# Reshaping an antibody interface against a YcfA-like protein

The starting design was an antibody Fv modelled against a YcfA-like protein. Every statement about structure or binding here rests on computation rather than experiment.

Target sequence: MNMLNARHLKTLSLIFSVPTPSALEWRKIEVLFIALGAKVSEGKGSRVRFEINNVVASFHRPHPDKEAKIYQVRDAKTFLETIGVKP

Starting design: VH: QVQLQQWGAGLLKPSETLSLTCAVYGGSLRFALLSWIRQPPGKGLEWIGEIFGSVHINYNPSLKSRVTMSVDTSKNQFSLKVSSVTAADTAVYFCARWDLVNTEKEVWGKGTTVTVSS VL: QSVLTQPPSASGTPGQRVSISCSGSSSNIGSFDVWWYQQLPGTAPKLLIFDNNKRPSGVPDRFSGSKSGTSASLAISGLRSEDEADYYCAAEDDSSSSYVFGTGTKVTVL

Here is the predicted structure of the unmutated complex.
């Protein structure tokens, strides 16, 4: 399994925190998925797709904001739960 | 006010398995990096390993073949086992907890002296 | 394997400033934040500085940390007799996939 560092573990903790954070940068979520071994596929425009163990999650990268939308953080949480990742 | 209490056998013979437990009071195991660290007499600190949730277990490469950490969420405890001990494993063993979300605070247990006889 | 190197000792008189160096590499201090611990005689280590230069609640502002390149430094200003302790730096290390402590510095108050 890929090794996670403290920054990855902090991002993971934030994704699962209550209330869902509004200031979590999308780039940190993407970096975490990559560190977990996600296969990344670029789509048209801002679309990006992540796959781990045949589970797929699709997102639009936020623009121009850096921060993930609350619903995107919730979708990231659901993806992580589906693949069995828990903080 | 998170506090850690730790316990385990303090005197072992060579080849036995060291087993230590750390209980967390006033805090959750969730969102916590849980660690064990040891300190041989008169020497410095040596990181043994850490565990975070279901996704992260990492051990000191020099100890990895003999070390197992585990978590018991029902008791709010985490544990260390070191198999096949020798005199080189004589040390004070500390547990530690770091909260990555709510506060960037770290608390340590008071230590457990483990002596491996010759 | 990878080790953060500290001077074995440092000393000063009450009121002086003492600095403790911590020398690492690009795989640890160069890439990750530095933590500092104080260990009073007969006690467990206590977190003194996190994220290079931040103090937990309850740590006096006479303790300060800094980082440049692959080295870090802890400074103690206004040295007091209660500061006599062992001090350790620490960081993650990518090359060994581990957490590493410094060799430790004994601070003596003269």
């Amino acid at each position: 399994m890929n090794m996670l560092n403290a920054r990855h573990l902090k991002t993971l903790s934030l994704i699962f925190s209550v209330p869902t954070p509004s200031a979590l940068e999308w780039r940190k979520i993407e970096v975490l998925f990559i560190a977990l071994g996600a296969k990344v596929s670029e789509g048209k425009g801002s679309r990006v797709r992540f796959e781990i163990n045949n589970v797929v999650a699709s997102f639009h990268r936020p623009h121009p904001d850096k921060e993930a939308k609350i619903y995107q953080v919730r979708d990231a949480k659901t993806f992580l739960e589906t693949i069995g990742v828990k903080p | 006010q998170v506090q850690l209490q730790q316990w385990g056998a303090g005197l072992l013979k060579p080849s036995e398995t060291l087993s230590l437990t750390c209980a967390v009071y006033g805090g959750s195991l969730r969102f916590a990096l849980l660690s064990w660290i040891r300190q041989p007499p008169g020497k410095g600190l040596e990181w043994i390993g850490e565990i975070f949730g279901s996704v992260h277990i990492n051990y000191n490469p020099s100890l990895k073949s003999r070390v197992t950490m585990s978590v018991d969420t029902s008791k709010n405890q985490f544990s260390l086992k070191v198999s096949s001990v020798t005199a080189a494993d004589t040390a004070v063993y500390f547990c530690a907890r770091w909260d990555l979300v709510n506060t960037e605070k770290e608390v340590w247990g008071k230590g457990t002296t483990v002596t491996v006889s010759s | 394997q990878s080790v953060l190197t500290q001077p074995p000792s440092a000393s000063g008189t009450p009121g002086q400033r003492v600095s403790i160096s911590c020398s690492g590499s690009s795989s640890n201090i160069g890439s990750f934040d530095v933590w500092w611990y104080q260990q009073l005689p007969g006690t467990a280590p206590k977190l003194l500085i996190f994220d290079n230069n931040k103090r937990p609640s309850g740590v006096p502002d006479r303790f300060s940390g800094s980082k440049s390149g692959t080295s870090a430094s802890l400074a103690i200003s206004g040295l007091r007799s209660e500061d006599e302790a062992d001090y350790y730096c620490a960081a993650e290390d990518d090359s060994s996939s581990s957490y590493v402590f410094g060799t430790g510095t004994k601070v003596t108050v003269l």

Binder residues carry H: for the heavy chain or L: for the light chain, and unprefixed residues belong to the target. Numbering runs sequentially along each chain, without an antibody scheme.

The Fv sat across the target's N-terminal helix and C-terminal tail. H:Phe31 lay against Ser13, Phe16 and Pro87, and H:Phe52 against Leu9, Leu12 and Pro87, so both rings bridged helix and tail. H:Ser54 made two hydrogen bonds to the Lys86 backbone, one through its own backbone and one through its side chain, while H:Val55 rested on Val85.

Toward the target's N-terminus, H:His56 met Leu4 and Leu9, H:Leu100 met Leu9, and both H:Asn58 and L:Ser97 touched Met3. H:Trp98 and L:Glu92 pressed against Ala6, with the glutamate also hydrogen-bonding to its backbone.

Each trial made one or more swaps in the parent, meaning the best design up to that point.

## 1. H:R30L/H:S54D

In summary, H:R30L/H:S54D was a large predicted setback. In the parent, H:Arg30 only grazed Phe16 and Pro87, whereas H:Ser54 held the Lys86 backbone. Aspartate adds a charge and cannot donate a hydrogen bond as a hydroxyl does, which may have disturbed that grip. The variant had no reliable pose, however, and neither swap was tested alone.

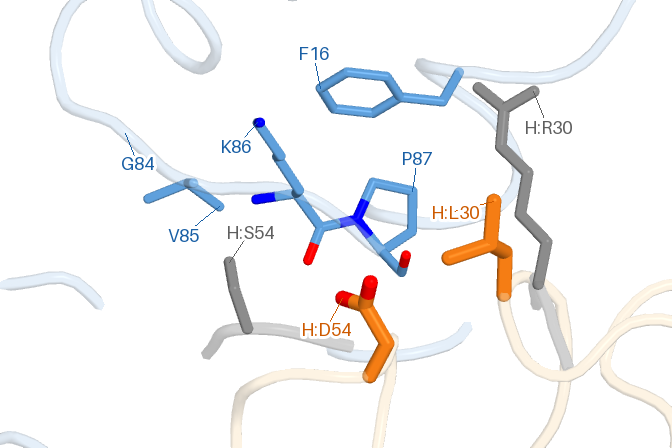
H:S54D and H:R30L are laid onto the parent's pose near Phe16, Lys86 and Pro87, with old side chains gray, new ones orange and target residues blue. The close-ups each come from a single predicted structure, whose polar contacts are dashed; the description keeps to bonds found in a majority of the models.

## 2. H:F31L/H:L100Y

Per the model, binding after H:F31L/H:L100Y moved sharply downward from the parent. The Fv could not be placed with confidence. Leucine kept H:31 hydrophobic, while tyrosine put a larger, more polar group where H:Leu100 had met Leu9. Crowding against the helix was one possible cause.

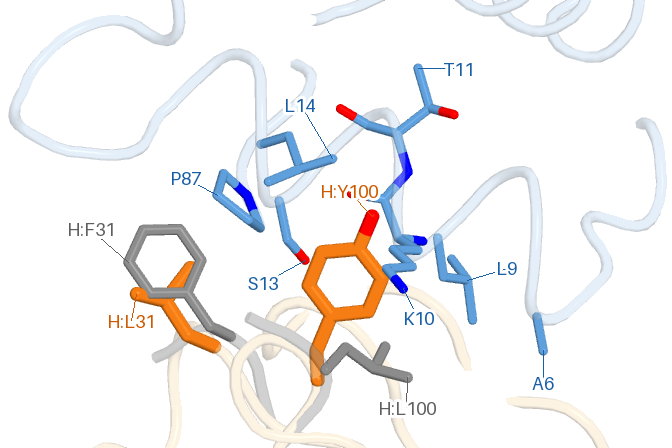
H:L100Y and H:F31L are overlaid on the parent's pose beside Leu9, Lys10, Ser13 and Pro87.

## 3. H:S54A/L:S31R

Given H:S54A/L:S31R, predicted binding dropped steeply. Alanine lacked the hydroxyl that had bonded to the Lys86 backbone, and L:Arg31 brought positive charge to a position that had brushed Arg7. A lost bond or charge repulsion could each have mattered, but no dependable pose emerged to distinguish them.

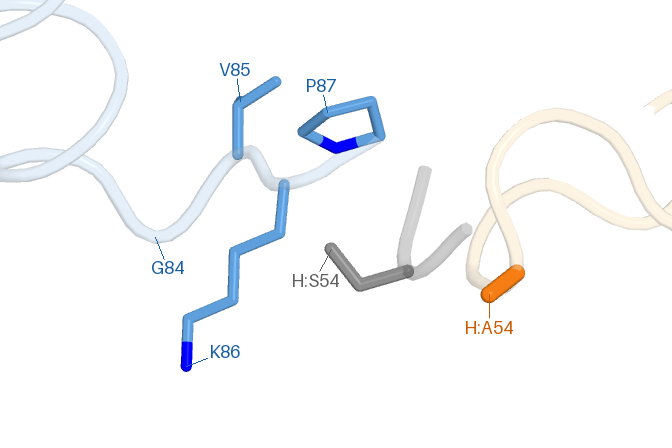
H:S54A is shown on the parent's pose beside the target stretch from Gly84 to Pro87.

## 4. H:F31S

The model suggested that H:F31S made a far looser binder than the parent. This single swap was enough to leave the pose uncertain. Small, polar serine probably could not replace the ring's hydrophobic contact with Phe16 and Pro87.

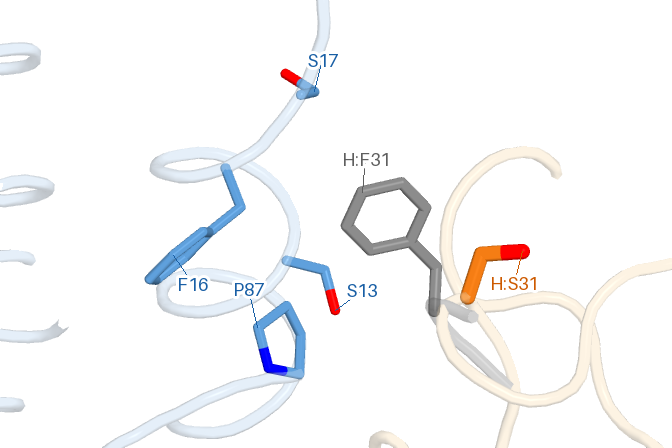
H:F31S is laid onto the parent's pose among Ser13, Phe16, Ser17 and Pro87.

## 5. H:F31N/H:F52I

Carrying H:F31N/H:F52I, the modelled complex appeared much less stable than the parent. Both rings bridging helix and tail were gone, and no convincing pose remained. Asparagine likely suited the nonpolar patch poorly, and branched isoleucine may not have spanned Leu9, Leu12 and Pro87.

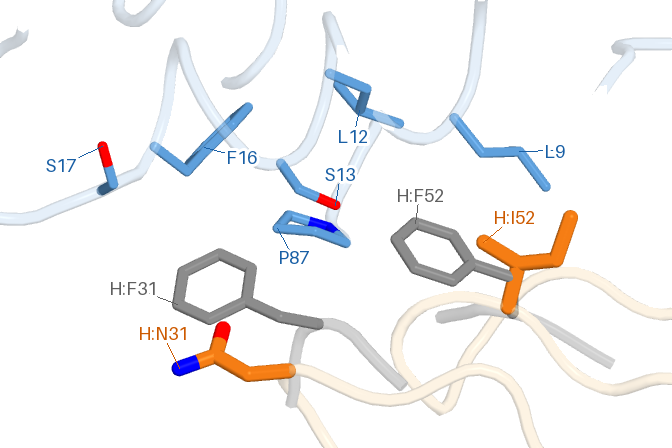
H:F52I and H:F31N are overlaid on the parent's pose near Leu9, Leu12, Phe16 and Pro87.

## 6. H:G53E

H:G53E amounted to a neutral change in the prediction and was not kept. H:Gly53 had only skimmed Lys86 and Pro87, whereas glutamate settled against Pro87. Meanwhile, H:Ser54 lost its backbone-to-backbone bond with Lys86, and L:Ser97 left Met3. The gain and losses may have cancelled.

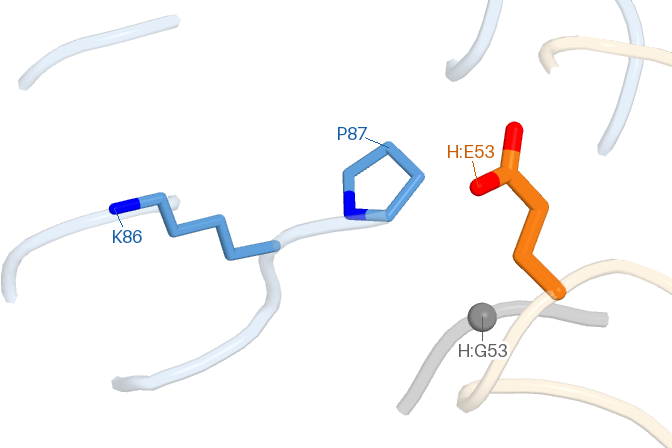
H:G53E is shown beside Lys86 and Pro87.

## 7. H:F31S/L:E92R

After H:F31S/L:E92R, computed binding fell far below the parent's. Arginine reversed the charge of a residue that had bonded to the Ala6 backbone, and the pose was unresolved. Because H:F31S had already done badly alone, this trial revealed little about the light-chain swap.

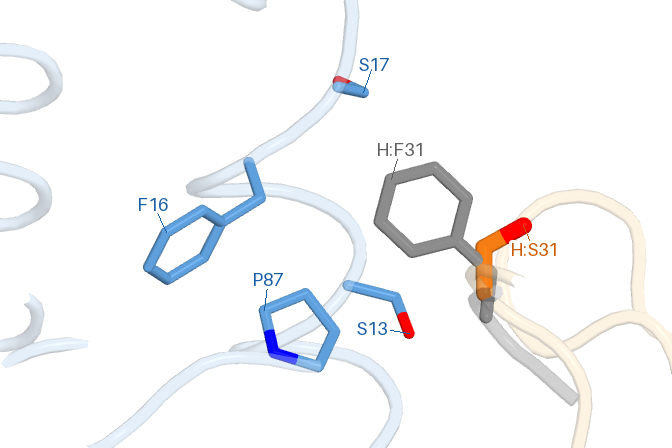
H:F31S is shown with Ser13, Phe16, Ser17 and Pro87.

## 8. H:V55E/H:N58W

Predicted binding dropped heavily with H:V55E/H:N58W. Glutamate placed a charge where H:Val55 had made a nonpolar contact with Val85, and tryptophan demanded much more room beside Met3. Either could have been disruptive, and the model found no trustworthy placement.

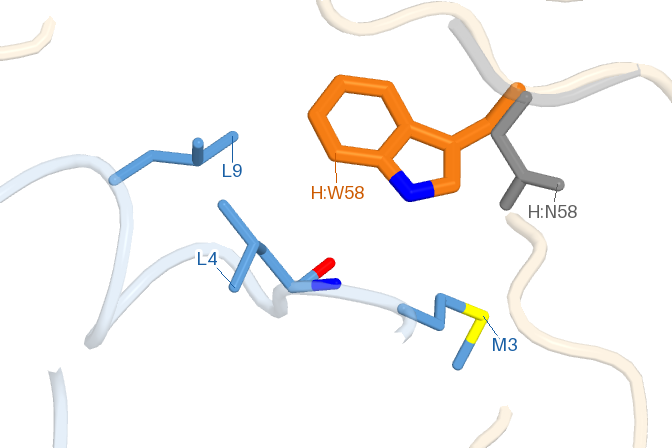
H:N58W is laid onto the parent's pose near Met3, Leu4 and Leu9.

## 9. H:S54G/L:D33S

H:S54G/L:D33S was expected to make a much looser binder than the parent. Glycine removed the hydroxyl that reached Lys86 and added flexibility, while L:Ser33 removed a negative charge near Arg7. Without a reliable pose, both remained plausible causes.

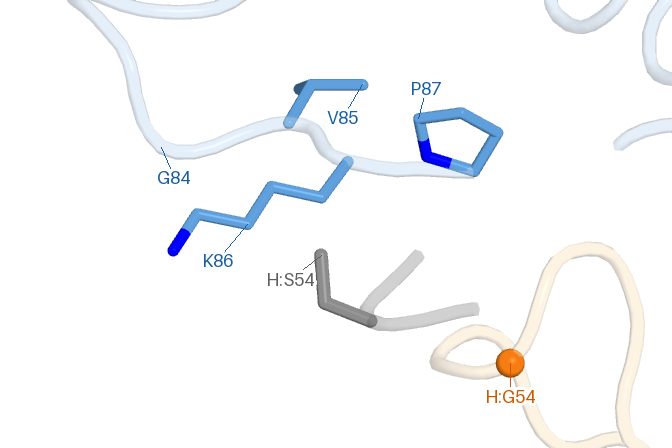
H:S54G is shown on the parent's pose with Gly84, Val85, Lys86 and Pro87.

## 10. L:Y99R

Carrying L:Y99R, the modelled complex appeared more stable, and this design became the parent. L:Tyr99 had made no lasting target contact, and arginine only brushed Ala6. Nearby, L:Glu92 gained contact with Asn5, while L:Ser97 lost Met3. The benefit may therefore have been indirect, through a resettling of CDR-L3.

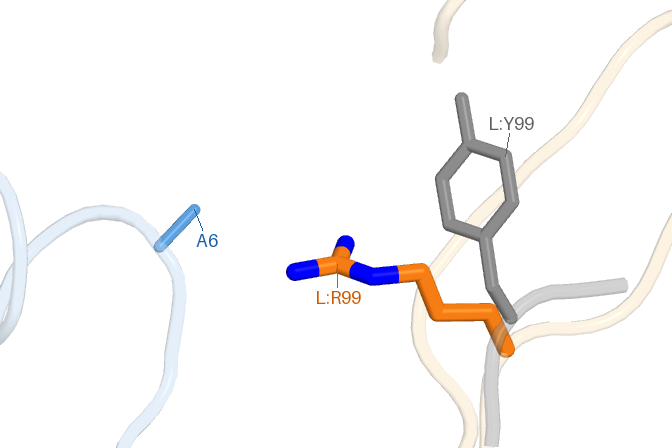
L:Y99R is shown near Ala6.

## 11. H:F31L/H:G53E

The predicted result of H:F31L/H:G53E was an improvement, and both swaps were carried forward. H:Leu31 kept Ser13, Phe16 and Pro87 and added Ser17. H:Glu53 leaned on Pro87, whose backbone gained a hydrogen bond from H:Arg30. In exchange, H:Ser54 lost its backbone-to-backbone bond and H:Asn58 left Met3.

Leucine thus fitted here, hinting that H:L100Y had been the trouble in trial 2. The parent had changed since then, though, and neither new swap could be credited separately.

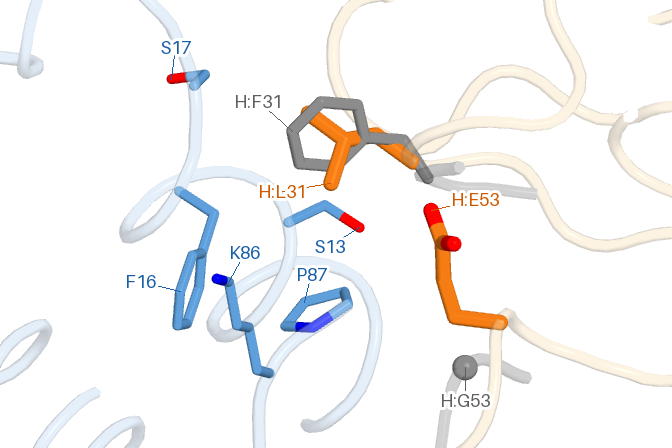
H:F31L and H:G53E are shown with Ser13, Phe16, Ser17, Lys86 and Pro87.

## 12. H:V101S

Per the model, H:V101S moved binding sharply downward. In the parent, H:Val101 nestled against Ser13 and Ser17. Serine exchanged that packing for a backbone hydrogen bond to Ser13, while H:Leu31 lost Ser17 and H:Phe52 picked up Ser13. Valine's shape apparently mattered more than a polar match to the target's serines.

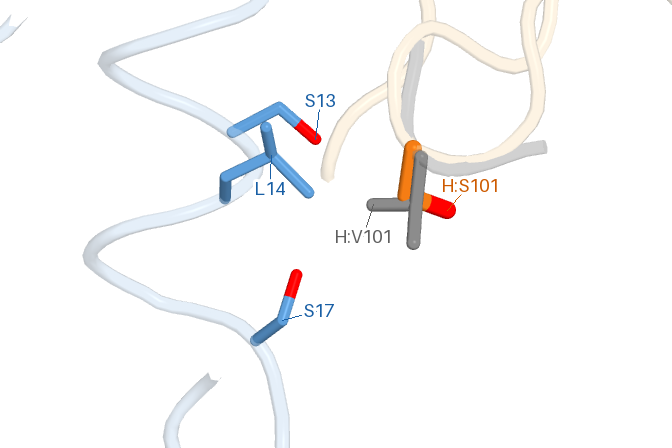
H:V101S is shown beside Ser13, Leu14 and Ser17.

## 13. H:H56Y/L:E92V

Given H:H56Y/L:E92V, computed binding dropped far below the parent's. The pose shifted. H:His56 had touched Leu9, but tyrosine instead lay on Leu4 and bonded to its backbone. L:Val92 met Met3, giving up glutamate's contacts with Asn5 and Ala6, including the hydrogen bond.

Across the interface, H:Arg30 moved from Pro87 to Gly84 and Lys86, and H:Leu31 lost Ser13 and Phe16. The new contacts seemingly could not repay the lost hold on the helix.

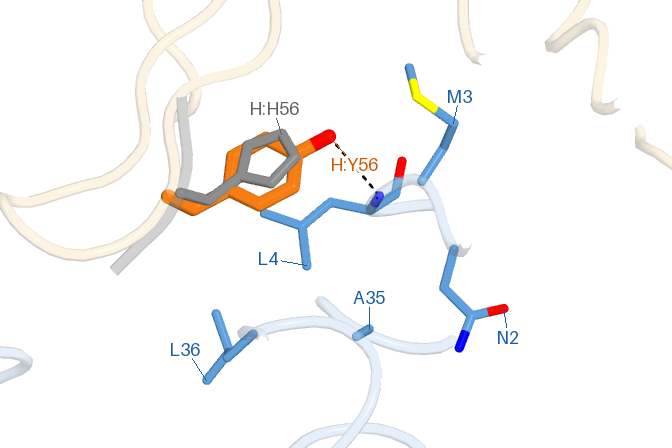
H:H56Y is shown near Met3, Leu4, Ala35 and Leu36, with the parent laid onto the variant's pose.

## 14. H:K105N/L:D94S

H:K105N/L:D94S was predicted to make a tighter binder, which became the parent. Neither position touched the target consistently, before or after, so the contacts did not explain the gain.

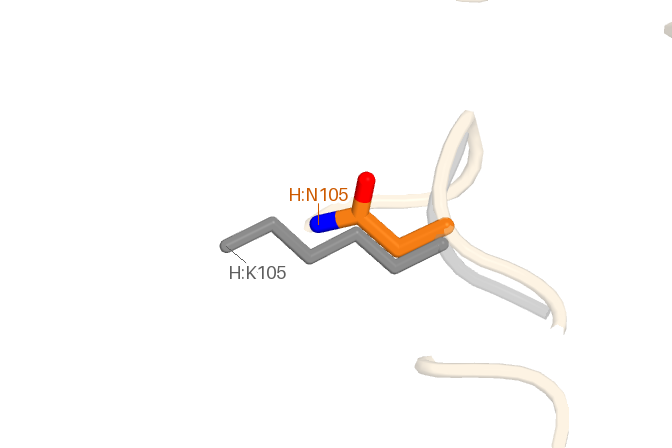
H:K105N is shown with no target residue close enough to draw.

## 15. H:N58D/L:D51L

With H:N58D/L:D51L, the modelled complex appeared far less stable than the parent. H:Asn58, back against Met3 in this parent, became charged beside that nonpolar side chain. L:Leu51 removed an acid that had lain at the edge of Lys10. Either change in charge might have hurt, but the pose was too uncertain to tell.

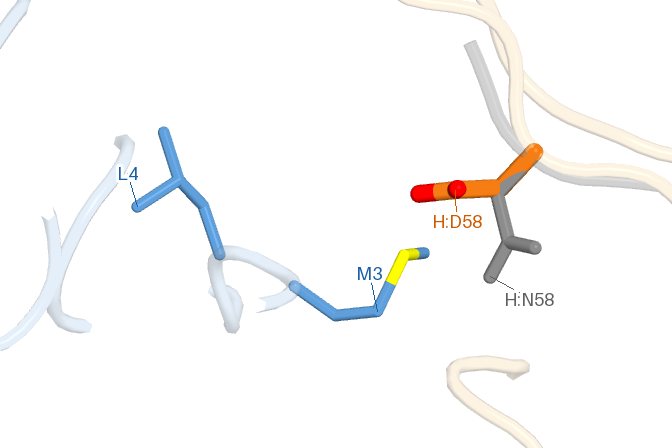
H:N58D is overlaid on the parent's pose beside Met3 and Leu4.

## 16. H:V55S

H:V55S came out as a large predicted setback. Serine lost valine's contact with Val85 and found no steady replacement. H:Arg30 also lost its bond to Pro87, H:Leu31 lost Phe16, and H:Phe52 lost Leu12. One small hydrophobic contact seemed to have braced several others.

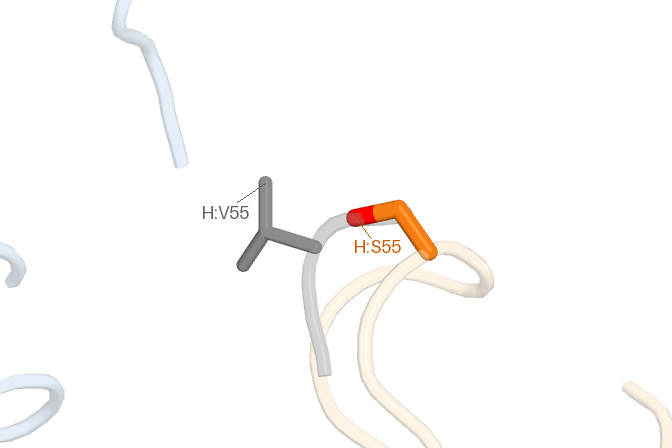
H:V55S is shown with the parent laid onto the variant's pose and no target residue within drawing range.

## 17. H:F52Y/H:N58I

Modelled binding after H:F52Y/H:N58I moved steeply downward. No credible pose was found. Tyrosine may have pushed a hydroxyl into the nonpolar cluster of Leu9, Leu12 and Pro87, although branched isoleucine beside Met3 could also have contributed.

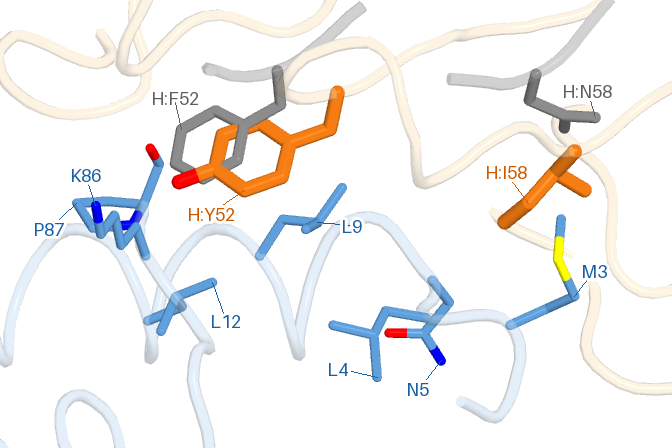
H:F52Y and H:N58I are shown with Met3, Leu9, Leu12 and Pro87.

## 18. H:F52R/H:E53P

Predicted binding fell greatly with H:F52R/H:E53P. Arginine brought charge to the same nonpolar cluster, while proline replaced the glutamate lying on Pro87 and restricted the CDR-H2 backbone. Both were plausible causes, and the variant could not be positioned reliably.

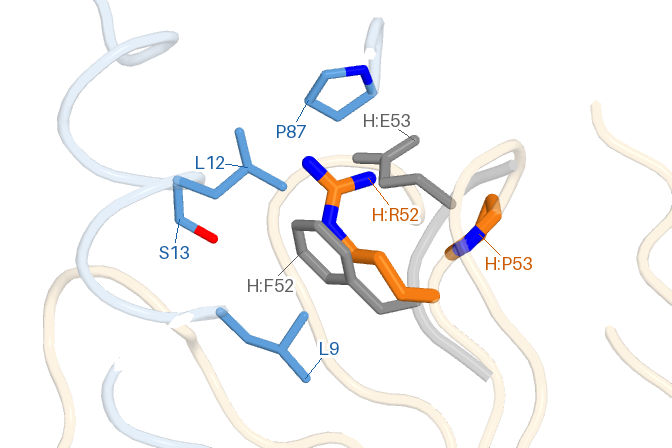
H:F52R and H:E53P are laid onto the parent's pose near Leu9, Leu12, Ser13 and Pro87.

## The final design and what the predictions favor

The best design came from trial 14. It carried H:F31L/H:G53E/H:K105N/L:D94S/L:Y99R, had a confidently modelled interface, and was predicted to bind far better than the start.

Final design: VH: QVQLQQWGAGLLKPSETLSLTCAVYGGSLRLALLSWIRQPPGKGLEWIGEIFESVHINYNPSLKSRVTMSVDTSKNQFSLKVSSVTAADTAVYFCARWDLVNTENEVWGKGTTVTVSS VL: QSVLTQPPSASGTPGQRVSISCSGSSSNIGSFDVWWYQQLPGTAPKLLIFDNNKRPSGVPDRFSGSKSGTSASLAISGLRSEDEADYYCAAEDSSSSSRVFGTGTKVTVL

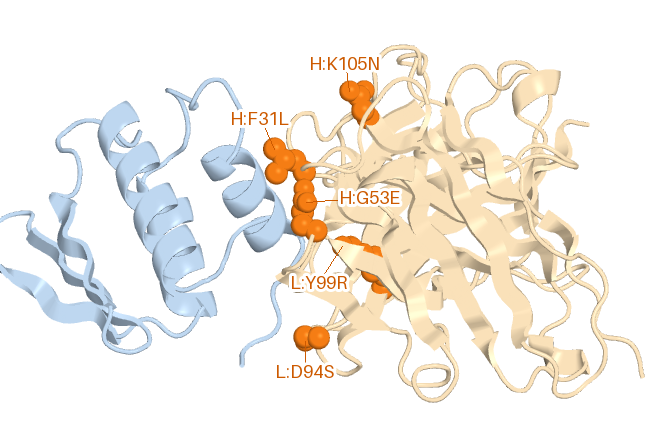
The whole final complex is shown with the target pale blue, the binder pale orange and the side chains that differ from the start as orange spheres.

The predictions favor a hydrophobic surface spanning the target's helix and tail. The clearest evidence supports leucine or phenylalanine at H:31 against Phe16 and Pro87, valine at H:55 against Val85, and valine at H:101 against Ser13 and Ser17. Serine alone at any of these positions sharply reduced predicted binding.

Paired swaps give less certain support for keeping H:Phe52 in its nonpolar cluster, the H:Ser54 hydroxyl at the Lys86 backbone, and L:Glu92 at the Ala6 backbone. The same holds for H:His56 and H:Leu100 on Leu9, and for H:Asn58 on Met3. The final model also paired H:Arg30 and H:Glu53 with Pro87, set H:Trp98 on Ala6, and formed a salt bridge from L:Asp33 to Arg7.

Overall, the predictions favor conservative changes in the core and freer ones at or beyond its rim. They argue against putting small polar or charged side chains in place of the hydrophobic anchors, removing the side chains that bond to the Lys86 and Ala6 backbones, and, more tentatively, stripping acids from around Arg7 and Lys10.